An antibody against the S4 domain of a tyrosine--tRNA ligase

The surface covered by the antibody consisted of short strands and their connecting loops, where hydrophobic side chains lay among charged ones, many of them basic. It belonged to the S4 RNA-binding domain of Prochlorococcus marinus tyrosine--tRNA ligase. Every structure and effect described here came from computational modelling of the interface, not from measurement.

Target sequence: AKAFYLFSKMEMCSSSSEARRQILGGGVRIDGKKIMDPNLEFHTPDDLIGKILQVGKKKFLRVST

Starting antibody Fv: VH: EVQLVQSGAEVKKPGSSVKVSCKASGYTFADYYLSWVRQAPGQGLEWMGVIFLLKDYINYAQKFQGRVTITADESTSTAYMELSSLRSEDTAVYYCARKSIEEGDDFDYWGQGTLVTVSS VL: NFMLTQPHSVSESPGKTVTISCTRSSGSIRSLPVQWYQQRPGSAPTTVIYENNKRPSGVPDRFSGSIDSSSNSASLTISGLKTEDEADYYCQSSDGRNSEWVFGGGTKLTVL

The predicted pose of the binder on its target:
């Protein structure tokens, strides 16, 4: 699954379009690392368990089961 | 005025453990990722692990999994890195470094480094 | 995991231009930002380039960074080379999937 889809599905962004825009604009981090490619792929949703998703300065989500 | 001040140099025997401290000031300690990075003499930088108190998050580089423990005391704004089962190849300068989370993607502030020497 | 490969050393004369490469072994160089750090002997590293091509305040504009998708690499370019630029330089990037930060092996810059 691609990063833009996961950020939308996890409700960190309001839509897939918003997720793409936020990633391309430098507003998205995973475990504190800035993500610049909206098509960055994860093999399964389980790859995100335990990671910290961030949008902007204030919105954080720790992924759980 | 962001500062990261580390504990002093240590000399250790093989098989023992070392615990290095990193006292932060000038920012809200819990709100930033703080990493530990080491550098053996004449060698490059090697990331060891990270702590982020706001989300109760700790992660270790696979190479150090099982030997490194990173903790923090928010009341004193101090992070700690403990490395166990020391070997001579663990001789290095150990740095703490803050990760920028607002502007930039760099380690924007570094401690002065702590030399740990492992010798028999 | 991936590796970032840098030349072990480079040298060039004062006033000239030097470029230090940083090649990513797997995954795209564009996927996560590249940082560059300068380290003088006995000192902690300091940032000279962040997010591929941006300079922190106080870093001279003769330092520049770029990435190249075709070679899957990043470059640090120092123009108008000065003797004070003699230092070790490290690139750094990340793996968004395994949550690790990765440094290049480092490049010793000698100014002759």

Numbering is sequential along each chain. Antibody residues are marked heavy-chain or light-chain, and unmarked residues are the target's. At the start, CDR-H2 covered strand residues I52 and F60, CDR-H3 lay against R29, and the light chain met the loop from D31 to M36.

The first candidate combined heavy-chain S to D at position 100 with light-chain R to T at position 97, and predicted binding was stronger. In CDR-H3, the aspartate kept the serine's backbone hydrogen bond to R29, while neighbouring heavy-chain I101 gained contact with R29 and G32. In CDR-L3, the threonine still rested on F42 but lost the backbone bond to K51. Neither edit could be credited alone, and both entered the current lead.

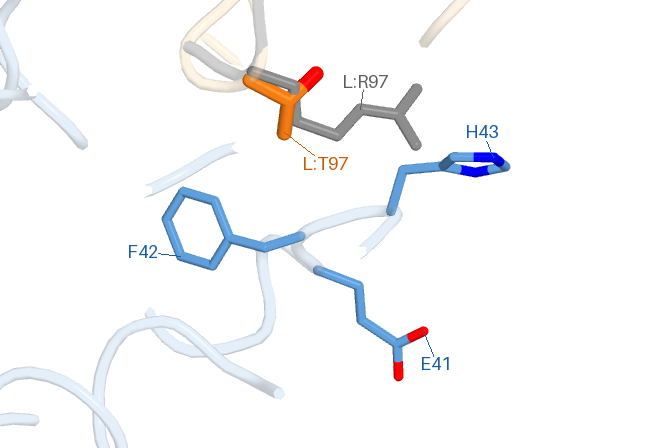
Light-chain R to T at position 97, with the old side chain gray, the new one orange, and target E41, F42 and H43 blue. Each close-up shows one of several predicted models, with close polar atoms joined by dashes; the discussion ignores those that don't recur across predictions.

Heavy-chain E to Y at position 102, in CDR-H3, was favored by the calculation. In the current lead the glutamate had only grazed R29, whereas the tyrosine lay against K57 and F60. An aromatic ring probably suited the phenyl ring and the lysine's hydrocarbon stem better than a carboxylate did. The edit was kept.

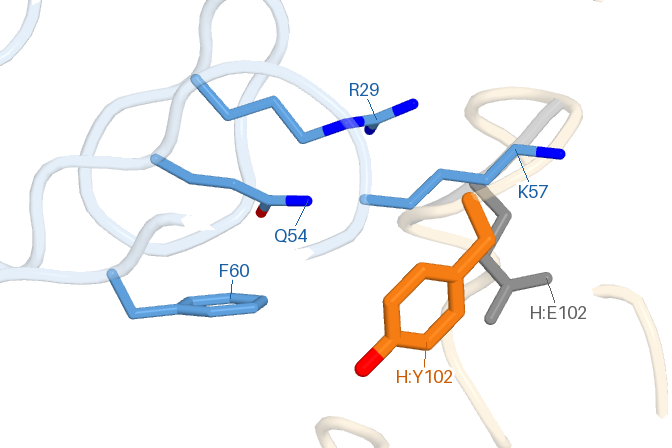
Heavy-chain E to Y at position 102, with target R29, Q54, K57 and F60.

With heavy-chain D to T at position 100 and Y to D at position 102, predicted binding was weaker, and neither edit was retained. The threonine preserved the backbone bond to R29. The aspartate touched K57 and made its own backbone bond to R29, but did not reach F60. Losing that aromatic contact was a plausible cause, although the pair did not isolate it.

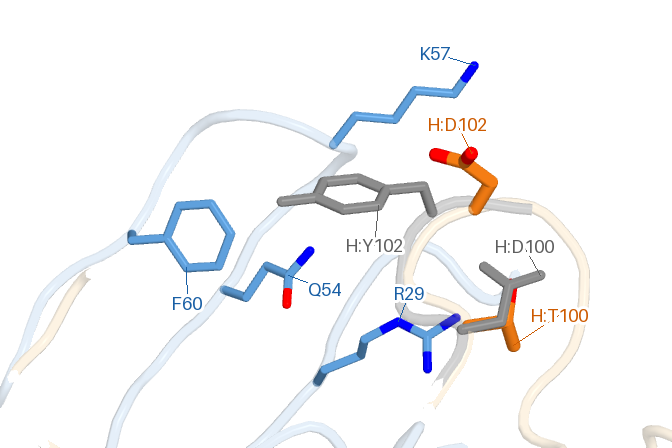
Heavy-chain D to T at position 100 and Y to D at position 102, with target R29, Q54, K57 and F60.

Heavy-chain D to Q at position 105 was strongly disfavored and was dropped. This CDR-H3 aspartate had formed a salt bridge with R29, which neutral glutamine cannot reproduce. The variant could not be placed reliably on the target, so the importance of the charge was an inference from the old contact.

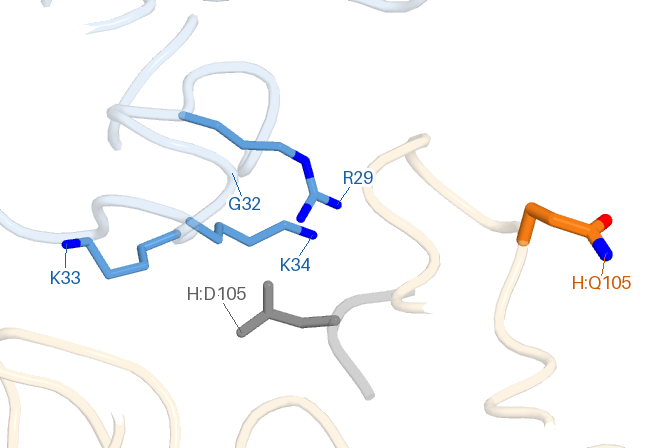
Heavy-chain D to Q at position 105, overlaid on the earlier design's pose, with target R29, G32, K33 and K34.

A candidate carrying heavy-chain K to R at position 55 and I to T at position 101 was predicted to bind more weakly. In CDR-H2, the arginine reproduced the lysine's contacts with I52, F60 and R62. In CDR-H3, the threonine kept the backbone bonds to R29 and Q54 but lost the isoleucine's packing against those residues, G32 and F60. The smaller, more polar threonine therefore seemed the likelier cause. Both edits were set aside.

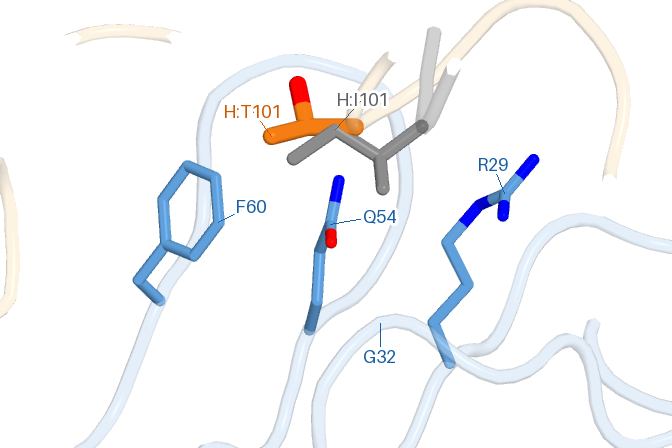
Heavy-chain I to T at position 101, with target R29, G32, Q54 and F60.

Heavy-chain Y to I at position 102, together with D to G at position 105, made predicted binding much weaker, and the current lead stood. The edits removed both the ring that met K57 and F60 and the charge that paired with R29. No dependable arrangement of the complex emerged. Because replacing the aspartate alone had already been very costly, the result said little about isoleucine.

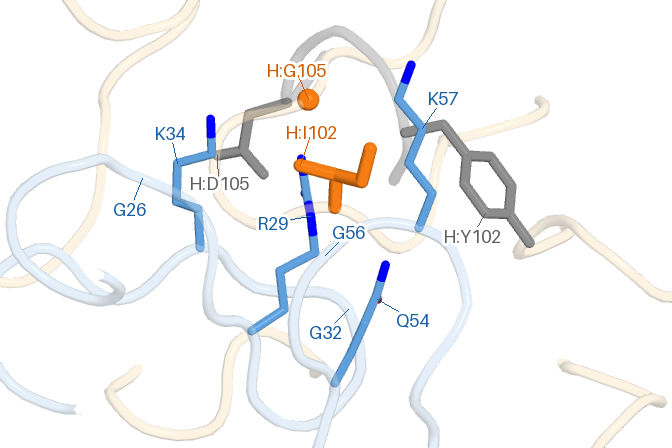
Heavy-chain Y to I at position 102 and D to G at position 105, overlaid on the earlier design's pose, with target residues including R29, K34 and K57.

Heavy-chain G to Q at position 104 left predicted binding essentially unchanged. Both residues hydrogen-bonded to R29 through the backbone, which may explain why this CDR-H3 position tolerated a side chain without benefiting from it. Hydrogen bonds elsewhere were both gained and lost. The current lead kept its glycine.

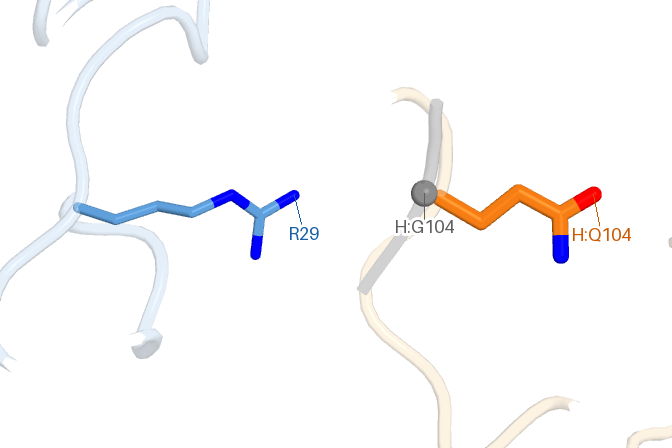
Heavy-chain G to Q at position 104, with target R29.

With light-chain P to Q at position 33, the antibody was predicted to bind far more weakly. The CDR-L1 proline had rested against K34 and M36, while glutamine reached only M36, and CDR-H3 contacts with R29 and G32 also shifted. Proline's rigid ring may have held the loop in shape, since the local loss hardly explained so large an effect. The proline stayed.

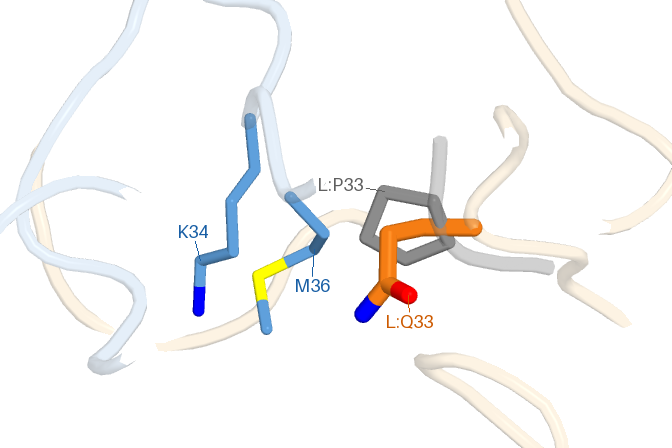
Light-chain P to Q at position 33, with target K34 and M36.

Light-chain G to I at position 96, in CDR-L3, strengthened predicted binding. Glycine had merely skirted a largely hydrophobic patch formed by I30, K33, I35, L40 and F42. Isoleucine settled against I30, K33, I35 and F42 and added a backbone hydrogen bond to K51. Its branched hydrocarbon presumably buried surface that glycine had left uncovered, and the edit joined the current lead.

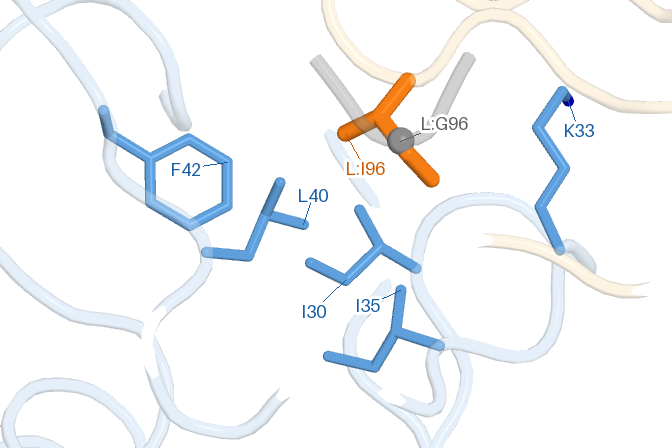
Light-chain G to I at position 96, with target I30, K33, I35, L40 and F42.

The next candidate paired light-chain L to F at position 32 with I to V at position 96 and was predicted to bind more tightly. In CDR-L1, phenylalanine kept the leucine's contact with I35 and extended to L40. Valine gave up I35 but retained I30, K33, F42 and the bond to K51. The larger ring and smaller branch may have shared the patch more comfortably, though their contributions were not separated. Both were carried forward.

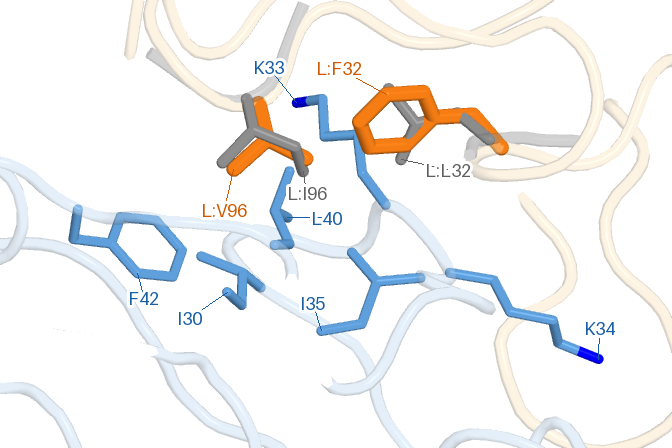
Light-chain L to F at position 32 and I to V at position 96, with target residues including I30, I35, L40 and F42.

Heavy-chain F to L at position 52 and K to Y at position 55 were jointly disfavored by the calculation and discarded. Both original CDR-H2 residues had covered I52 and F60. The leucine made no persistent contact, and the tyrosine kept F60 and the backbone bond to R62 but lost I52. Thinner coverage of this hydrophobic surface, from either edit or both, was the likely cost.

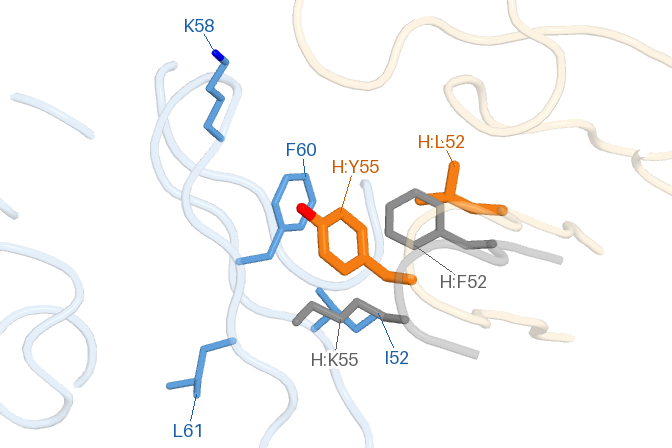
Heavy-chain F to L at position 52 and K to Y at position 55, with target I52, K58, F60 and L61.

After heavy-chain Y to T at position 33 and F to Y at position 52, predicted binding was far weaker. The original CDR-H1 tyrosine had lain over D31 and G32 and hydrogen-bonded to the G32 backbone, whereas the short threonine held no lasting contact. The new CDR-H2 tyrosine left I52 and F60 and only brushed G32 and Q54, perhaps because its hydroxyl fitted poorly there. Either loss could have mattered, and neither edit was kept.

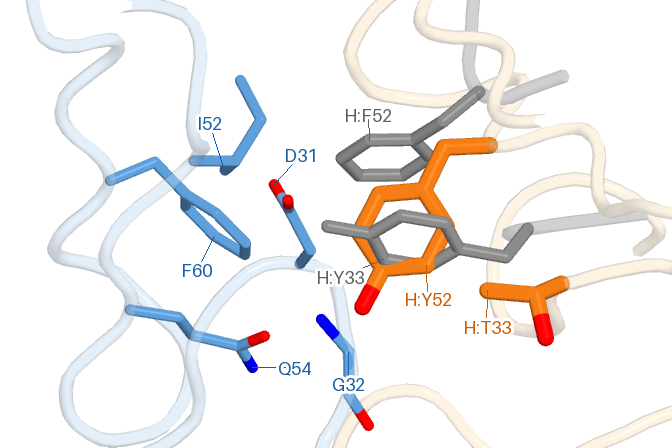
Heavy-chain Y to T at position 33 and F to Y at position 52, with target D31, G32, I52, Q54 and F60.

Heavy-chain K to A at position 55 weakened predicted binding. Alanine kept I52 and the backbone bond to R62 but fell short of F60, and heavy-chain F52 lost contact with I52. The lysine, which was retained, seemed to contribute through its long hydrocarbon stem, as it formed no salt bridge with the target.

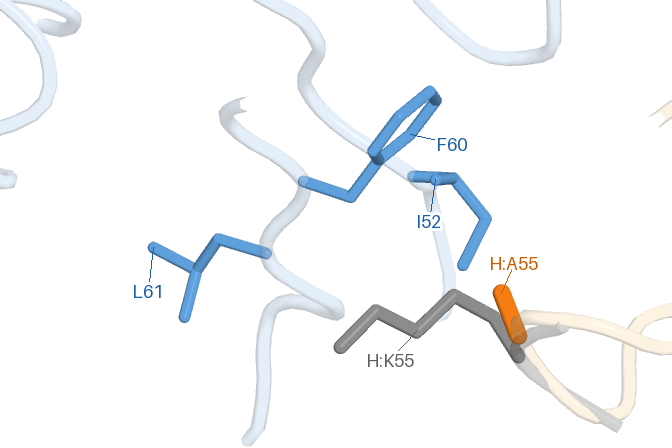
Heavy-chain K to A at position 55, with target I52, F60 and L61.

Light-chain V to Y at position 96 was disfavored, so valine remained. Tyrosine kept I30 and F42 and reached L40, but lost K33 and the backbone bond to K51, while light-chain F32 no longer touched L40. Alongside the glycine and isoleucine results, this suggested room for a medium-sized side chain, with a large ring competing against its neighbour.

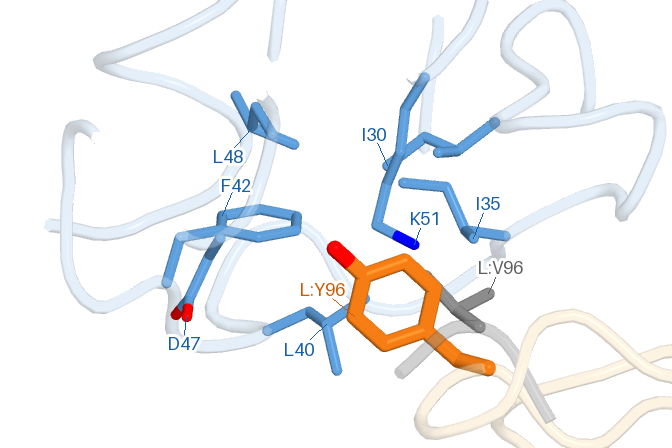
Light-chain V to Y at position 96, with target residues including I30, L40, F42 and K51.

A candidate with heavy-chain D to Q at position 105 and light-chain S to D at position 99 was predicted to bind much more weakly and was not adopted. Neither new residue engaged the target consistently. The salt bridge to R29 disappeared, as did the CDR-L3 serine's hydrogen bonds to D31, K51 and K33. The new aspartate may have been repelled by D31, but the heavy-chain edit had been strongly disfavored alone, leaving the light-chain edit's share uncertain.

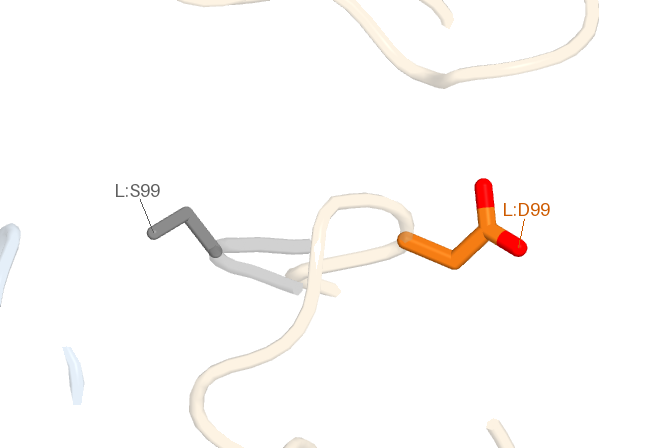
Light-chain S to D at position 99, with the old binder overlaid on the new pose and no target residue near enough to be drawn.

The best design overall was the tenth candidate, which carried heavy-chain D100 and Y102 and light-chain F32, V96 and T97. Its predicted binding was far stronger than that of the starting antibody, and its interface was modelled with confidence.

Final antibody Fv: VH: EVQLVQSGAEVKKPGSSVKVSCKASGYTFADYYLSWVRQAPGQGLEWMGVIFLLKDYINYAQKFQGRVTITADESTSTAYMELSSLRSEDTAVYYCARKDIYEGDDFDYWGQGTLVTVSS VL: NFMLTQPHSVSESPGKTVTISCTRSSGSIRSFPVQWYQQRPGSAPTTVIYENNKRPSGVPDRFSGSIDSSSNSASLTISGLKTEDEADYYCQSSDVTNSEWVFGGGTKLTVL

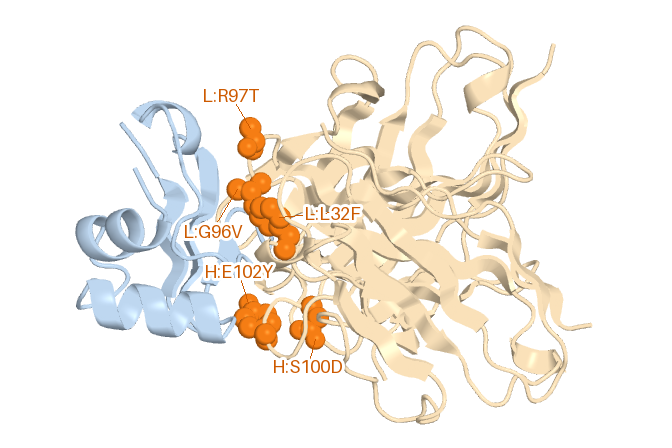
The whole final complex, with the target pale blue, the binder pale orange and side chains that differ from the start as orange spheres.

The predictions favored a binder that covered both hydrophobic patches and preserved the polar contacts between them. Around I52 and F60, they favored an aromatic ring at heavy-chain 102 and a long side chain such as lysine at heavy-chain 55, with paired edits also supporting heavy-chain F52 and I101. Around I30, I35, L40 and F42, they favored a medium, branched hydrophobic residue at light-chain 96, best as valine beside light-chain F32. Between the patches, they favored acidic heavy-chain D105 opposite R29 and, less certainly, the hydrogen-bonding hydroxyls of heavy-chain Y33 and light-chain S99, while K34 and M36 were better served by proline than glutamine at light-chain 33. The changes to avoid were neutralizing the partner of R29, replacing that proline, shortening the side chains over F60, and leaving light-chain 96 either empty or overfilled.